Reading the interface of a minibinder against an oomycete AP complex sigma subunit

The target is the AP complex subunit sigma from Oomycota, or possibly one domain of it: MIESILLVSRQGKTRLAKWYLNASIKEKTRMIRDITSLVLSRPHKQCNFIEFKEKKIVYKRYASLYFIACISKDENELITLEAIHLFVEVLDRYFGNVCELDIIFNFHKVQAARSF

The starting design is a minibinder of 76 residues: MSREEIIEANLDFLRTKEAKELYKLFTEKDGILSLRANGTVVEYFILPSESEEIILTNVKIAAVLQYMMGIIDANQ

This is the structural model for those sequences.
């Protein structure tokens, strides 16, 4: 089961999070922080799969954006990675270039931003 | 469906008038994008933004995710 999908910048700013599990805002905030820190600490040539507590994290970096899926242990990480690839390819073709999303988000990162 | 068929189905839908109407169903309040459709509310968590451009971009990304997950669920 996919439990959440996160879109996070290389600087650690959360751009979008979709939750498929019920959780408090406090717990969602803590999980986003922990997952973001874990993913961003990895070298960019590392494996796209991370075991974290009793969950699996599947991620892929495109430009300075990280597409992250948190999945249950019994979910297939290869199918999940393929779903991320599909999602990114749809965005890339729809916006013309997924790197344009990075430009839009980076332009606004110098303004005051709330923690999240 | 094959990978390419899923991609083309998403792109075909997102070019429609129905997808443009879907964008209008999103509202943002206190860092939460909400989609209200057919008696259900689907929420996406975002950071509050000073820019309408970022909010609109997040709406489009959320719409793609919502539609793609609907195709995946329908093929279970």
């Amino acid at each position: 089961m996919i439990e959440s999908i996160l879109l996070v910048s290389r600087q650690g700013k959360t751009r979008l999070a979709k939750w498929y599990l019920n959780a408090s805002i406090k717990e969602k905030t803590r999980m986003i922080r922990d997952i973001t820190s874990l993913v961003l600490s990895r070298p960019h040539k590392q494996c796209n799969f991370i075991e974290f507590k009793e969950k699996k994290i599947v991620y892929k970096r495109y430009a300075s954006l990280y597409f992250i899926a948190c999945i249950s242990k019994d979910e297939n990480e290869l199918i999940t990675l393929e779903a991320i690839h599909l999602f990114v390819e749809v965005l890339d073709r729809y916006f013309g270039n997924v790197c344009e999303l990075d430009i839009i988000f980076n332009f606004h990162k110098v303004q005051a931003a709330r923690s999240f | 469906m094959s990978r390419e068929e899923i991609i083309e189905a998403n792109l075909d839908f997102l070019r429609t008038k129905e997808a443009k109407e879907l964008y209008k169903l999103f509202t943002e309040k206190d860092g939460i994008l909400s989609l209200r459709a057919n008696g259900t509310v689907v929420e996406y968590f975002i950071l509050p933004s000073e820019s309408e451009e970022i909010i609109l971009t997040n709406v489009k990304i959320a719409a793609v995710l919502q539609y793609m997950m609907g195709i995946i669920d329908a093929n279970q």

The site has two parts. Binder helices 1 and 3 lie against a mostly hydrophobic helical surface that includes target Leu86, Phe87, Val90, Leu91, Tyr94, Phe95 and Phe105, with charges from target Glu89 and Arg93. Binder strand 3 meets a target strand, pairing with its backbone at Ala17. Nothing here has been tested at the bench: all structures and effects on binding are computed predictions. Each mutant is made from the current lead, the best design so far, and compared with it.

The first mutant is F45I/P48Y. Binder Phe45, on strand 3, makes the backbone hydrogen bond to target Ala17 and rests against Ala17 and Ile32, while Pro48, in a binder loop, has no lasting contact. The pair is predicted to be severely damaging. No reliable bound structure emerges, and this mutant alone cannot separate the two changes.

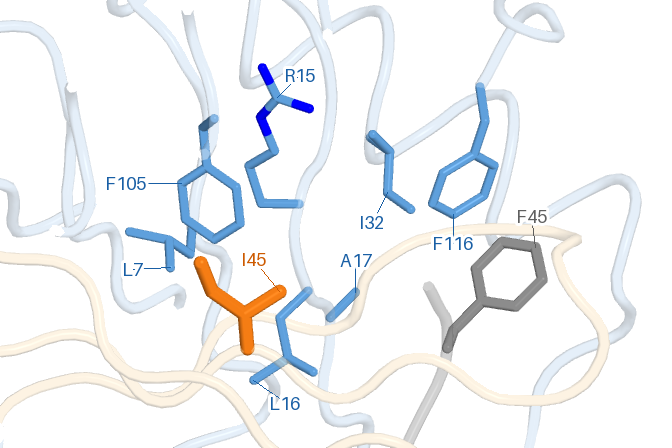
F45I overlaid on the earlier pose near target Ala17 and Ile32, with the old side chain gray, the new one orange and target residues blue. Only one of the repeated predictions is pictured each time, with dashes for its possible hydrogen bonds; the text counts only contacts that most of the models share.

R3Y/N58H changes two helices. Arg3, on binder helix 1, touches target Leu86 and forms a salt bridge with Glu89; Asn58, on binder helix 3, only grazes target Arg15, Leu16 and Phe105. The mutant is inferior by the score, and its placement is uncertain. Tyrosine cannot keep the salt bridge, which may be part of the cost.

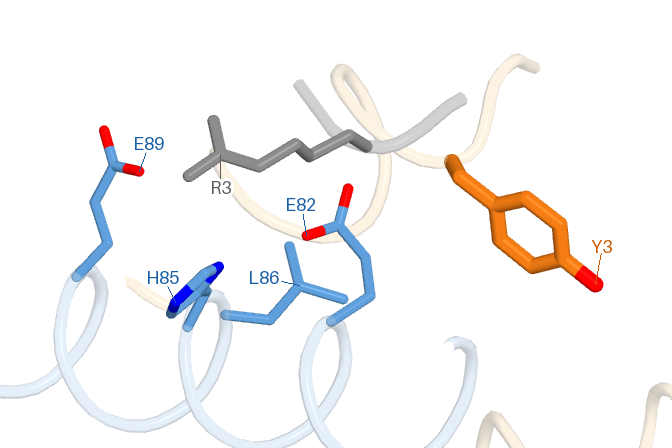
R3Y overlaid on the earlier pose, beside target Leu86 and Glu89.

I7E replaces a helix 1 isoleucine nestled among target Leu86, Glu89, Val90 and Arg93. By the score it is far inferior. There is no dependable pose to inspect, but a carboxylate would plausibly be costly to bury against hydrophobic side chains and next to another acid.

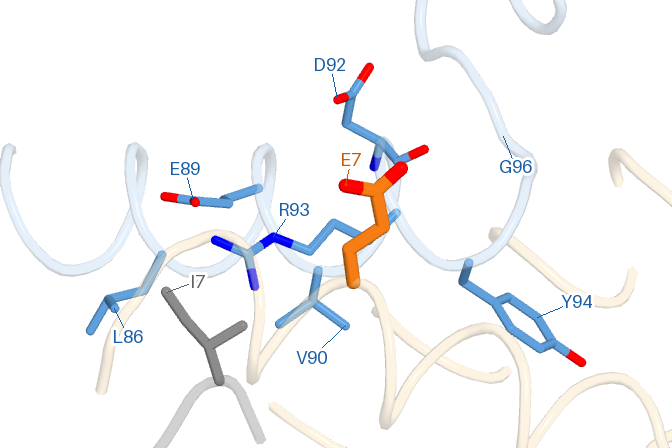
I7E overlaid on the earlier pose, among target Leu86, Glu89, Val90 and Arg93.

Next comes F45I alone, removing the ring that lies against target Ala17 and Ile32. It is predicted to be highly damaging, so this mutation needs no help from P48Y to do harm. The new contacts are unresolved. Perhaps a short, branched side chain fits this spot poorly even though it is hydrophobic.

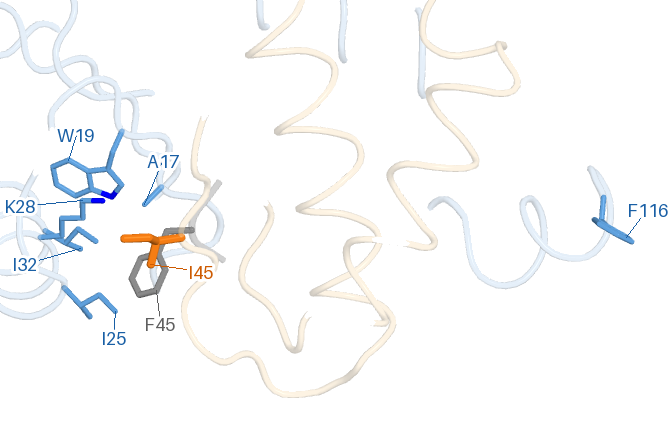
F45I with target Ala17, Trp19, Lys28 and Ile32.

L33V/E53V alters binder Leu33, on strand 2 with no persistent target contact, and binder Glu53, on helix 3 and just brushing target Ile104. The result is far inferior by the score, with no trustworthy pose. The contacts do not explain this; an effect on the binder's own fold is possible.

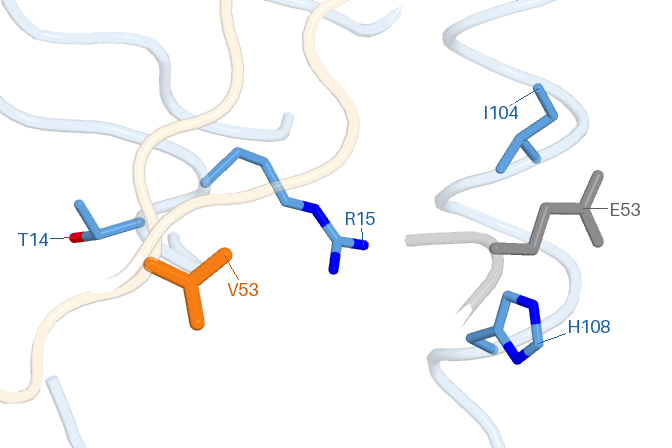
E53V overlaid on the earlier pose, near target Ile104 and His108.

In K60M, the residue replaced is a helix 3 lysine leaning on target Tyr94. Heavy damage is predicted, and the binder cannot be placed with confidence. Methionine keeps a long, flexible chain but lacks the amine, suggesting that the charged tip matters in the starting design.

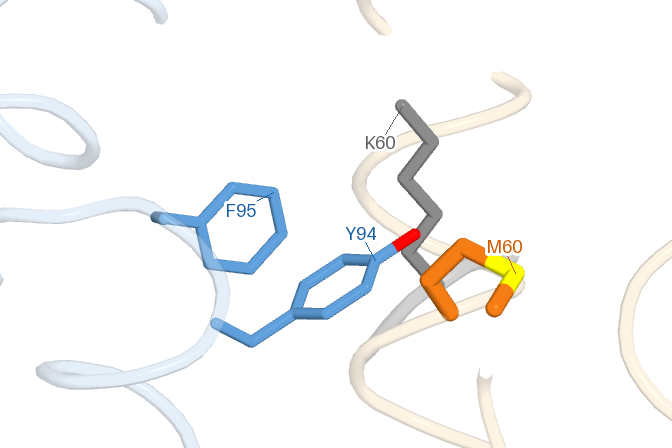
K60M beside target Tyr94 and Phe95.

I6W puts tryptophan on helix 1 where isoleucine only skims target Leu86. This mutant is inferior by the score. Without a reliable pose, crowding by the larger ring is only a guess.

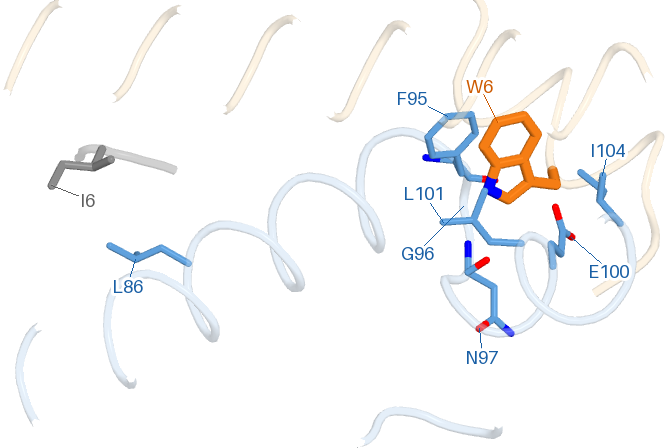
I6W overlaid on the earlier pose, with target residues including Leu86 and Phe95.

K60A trims the lysine beside target Tyr94 to a methyl group. It is predicted to be strongly damaging and leaves the binding mode unsettled. Alanine and methionine both suit helices, so the shared loss of the amine seems a likelier cause than a disrupted helix.

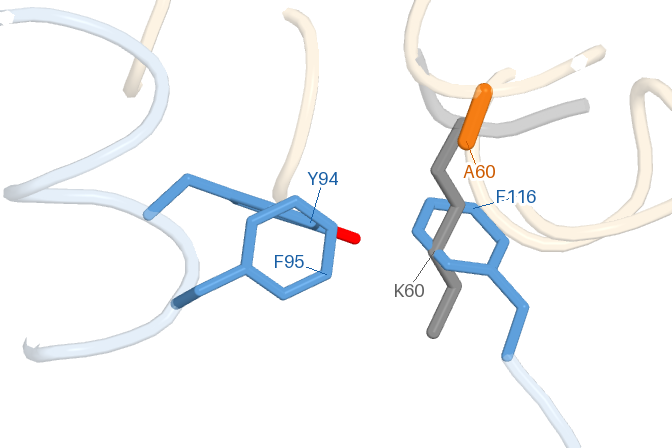
K60A with target Tyr94, Phe95 and Phe116.

I7Y/L65Y introduces two tyrosines. Binder Ile7 sits among target Leu86, Glu89, Val90 and Arg93, and binder Leu65, on helix 3, touches target Ile5, Lys18 and Phe87. The score puts this mutant far below the current lead, which is still the starting design. No convincing complex results; either ring could be too bulky for its place.

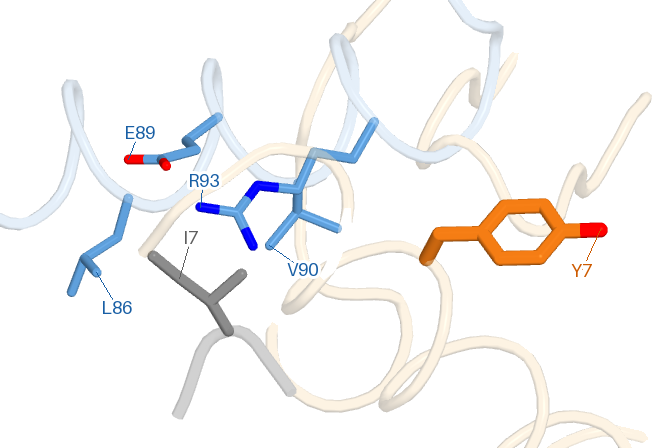
I7Y overlaid on the earlier pose, against target Leu86, Glu89, Val90 and Arg93.

I54E swaps a helix 3 isoleucine resting on target Phe105 for an acid. It is predicted to be highly advantageous and becomes the current lead. Binder Glu54 lies against target His108 and hydrogen bonds to it. Strand 3 also adjusts: binder Glu43 meets target Trp19, binder Tyr44 meets target Leu16, and binder Phe45 pairs with the backbone of target Arg15. Some packing on target Ala17, Val90 and Leu101 is lost. A polar residue probably suits this edge of the hydrophobic surface and lets the strand settle more fully.

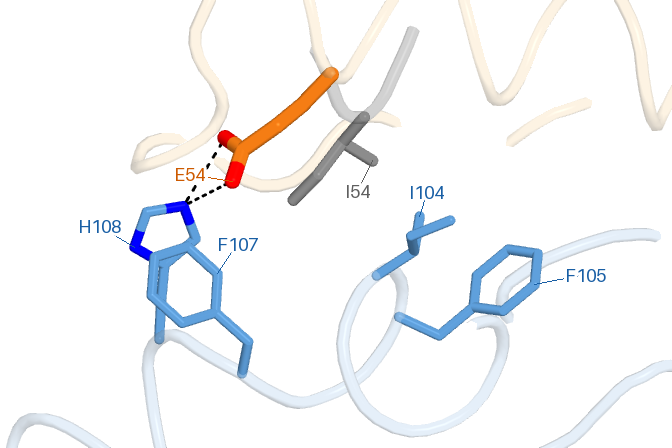
I54E with target Ile104, Phe105, Phe107 and His108.

I7F/Q66V is built on that background. Binder Ile7 contacts the target stretch from Leu86 to Arg93, and binder Gln66, on helix 3, hydrogen bonds to target Lys18. The combination is far inferior by the score. The new phenylalanine reaches only target Val90, the valine has no stable partner, and binder Val64 leaves target Phe87. Poorer helix packing and the missing hydrogen bond could both contribute.

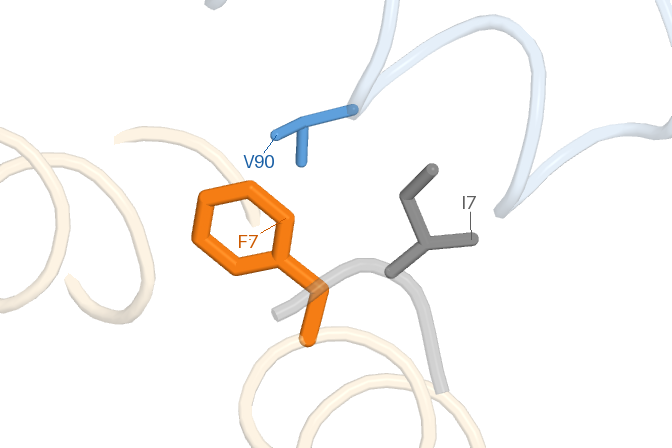
I7F near target Val90, with the old binder overlaid on the new pose.

V64L/M68Y changes two helix 3 residues that both touch target Phe87. This mutant is superior by the score, and both mutations join I54E in the current lead. Binder Leu64 stays on target Phe87, while binder Tyr68 spreads across target Ala83, Leu86 and Phe87 and hydrogen bonds to the backbone at Ala83 and Phe87. Binder Ile6 gains target Leu86, although hydrogen bonds to target His108 and Tyr94 disappear. Tyrosine's broad ring and polar tip offer a plausible explanation, but neither mutation is tested alone.

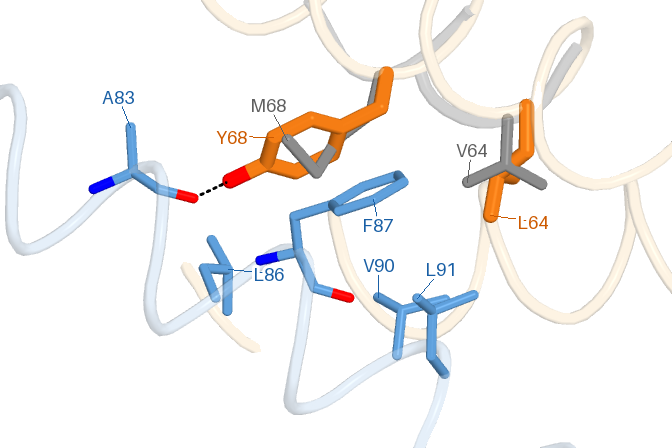
V64L/M68Y against target Ala83, Leu86, Phe87, Val90 and Leu91.

In F45I/E50K, the outgoing phenylalanine covers target Thr14, Arg15 and Leu16 and pairs with the Arg15 backbone, while binder Glu50, in a loop, forms a salt bridge with the same arginine. The prediction is severe damage. Isoleucine retains only target Leu16, lysine finds no steady partner, and the binder shifts, breaking the backbone pairing of its Val41 with target Trp19. F45I is already suspect, and putting a positive charge near arginine may add to the harm.

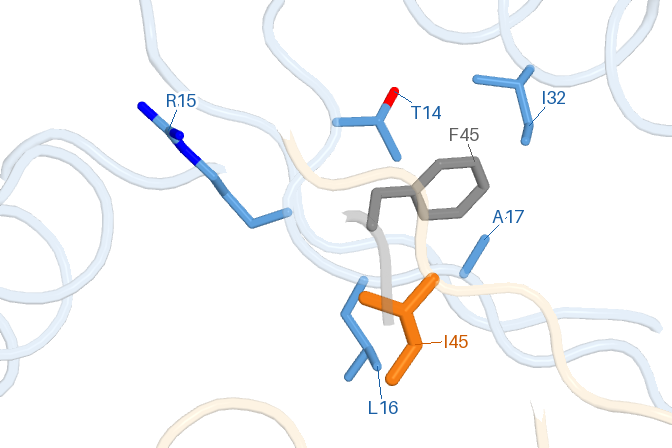
F45I with target Thr14, Arg15, Leu16, Ala17 and Ile32.

E43Y/F45E replaces that phenylalanine along with binder Glu43, which pairs with the backbone of target Ala17, hydrogen bonds to Trp19 and forms a salt bridge with Lys28. The exchange is predicted to be tolerated, and the current lead stays. Binder Tyr43 keeps the pairing, touches target Trp19 and Phe116, and hydrogen bonds to Lys28. Binder Glu45 forms salt bridges with target Lys13 and Arg114. These contacts may offset what is lost, so a ring at position 45 is dispensable, at least alongside E43Y.

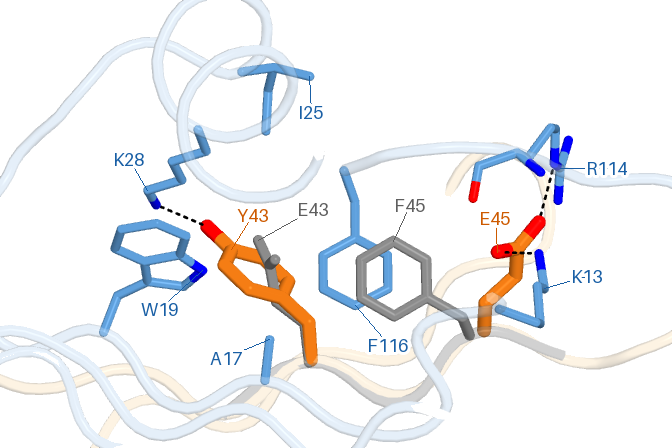
E43Y/F45E among target Lys13, Trp19, Lys28, Arg114 and Phe116.

N58Y enlarges a helix 3 asparagine that now hydrogen bonds to the backbone of target Ile104 and touches Phe105. It proves far inferior by the score. Tyrosine still touches target Phe105, but the hydrogen bond is gone and the binder moves, costing strand 3 contacts with target Lys18, Trp19 and Tyr20. The position seems to need a compact polar group, with extra bulk felt across the interface.

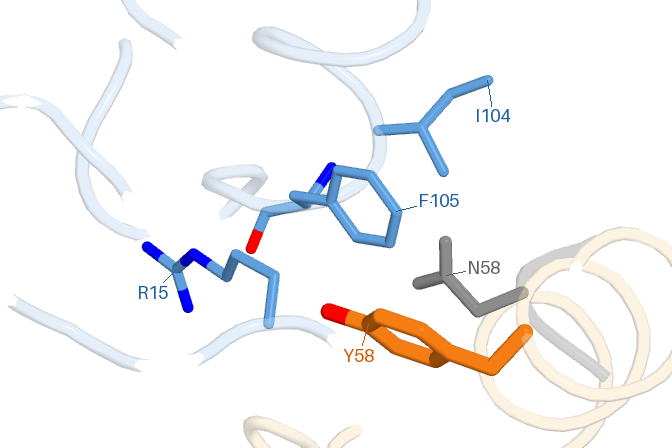
N58Y beside target Arg15, Ile104 and Phe105.

L64N puts a polar amide in place of the leucine on target Phe87. The score is essentially unchanged, and the mutation is not carried forward. Asparagine makes only glancing contact with target Phe87, Val90 and Leu91. The leucine's packing therefore appears to add little, which indirectly points to M68Y as the source of the earlier gain.

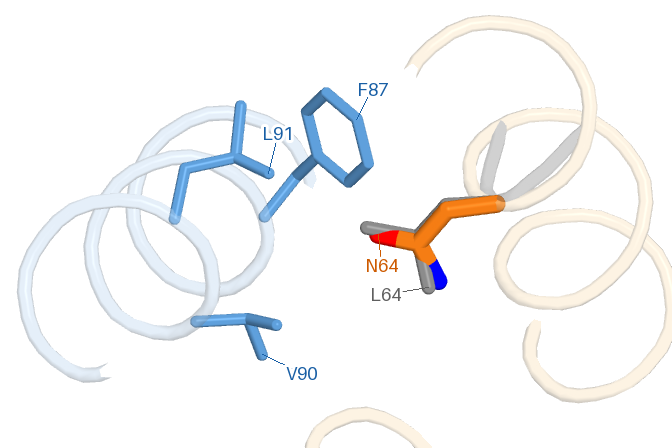
L64N near target Phe87, Val90 and Leu91.

F45Q/I61V changes the phenylalanine over target Thr14, Arg15 and Leu16, plus a helix 3 isoleucine against target Leu91, Phe95 and Phe105. The pair is predicted to be damaging. Glutamine preserves backbone pairing with target Arg15 but loses the ring's packing, and valine no longer reaches target Phe105. Hydrogen bonds to target Lys18 and Ala83 also go. Reduced packing at either position could be responsible.

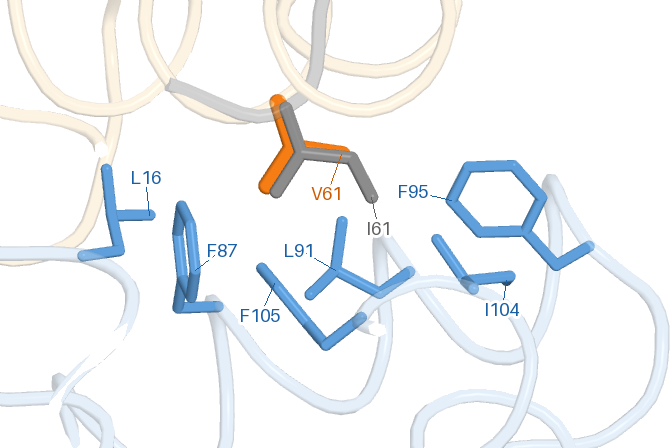
I61V with target Leu91, Phe95 and Phe105.

The best design overall is I54E/V64L/M68Y, far superior to the start by the score and with a confidently predicted interface: MSREEIIEANLDFLRTKEAKELYKLFTEKDGILSLRANGTVVEYFILPSESEEEILTNVKIAALLQYYMGIIDANQ

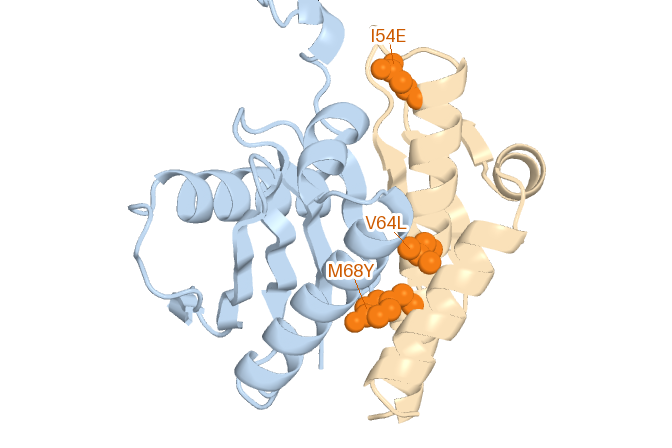
The final complex, with the target pale blue, the binder pale orange and side chains that differ from the start as orange spheres.

On the target's helical surface, the predictions favor closely fitted hydrophobic side chains. That means binder Ile7 against target Leu86 and Val90, binder Ile61 against target Leu91, Phe95 and Phe105, and binder Leu65 against target Phe87. Binder Tyr68 adds both packing and hydrogen bonds to the target backbone, whereas position 64 accepts leucine or asparagine.

Around that core they favor polar partners. Glutamate at binder position 54 is the clearest single gain, and in the final model it forms a salt bridge with target Lys109. Binder Asn58 bonds to the backbone of target Ile104, and binder Arg3, Glu50 and Gln66 pair with target Glu89, Arg15 and Lys18, respectively. Binder positions 41, 43 and 45 should keep their backbone pairing with target Trp19, Ala17 and Arg15, with phenylalanine at 45, or glutamate there together with tyrosine at 43.

The predictions argue against an acid at binder position 7, isoleucine at 45, tryptophan at 6 and tyrosine at 58. Rings at 7 or 65 also look risky, though that evidence comes only from double mutants. They also favor keeping binder Lys60: it has no steady contact in the final model, yet both replacements in the starting design are predicted to be very damaging.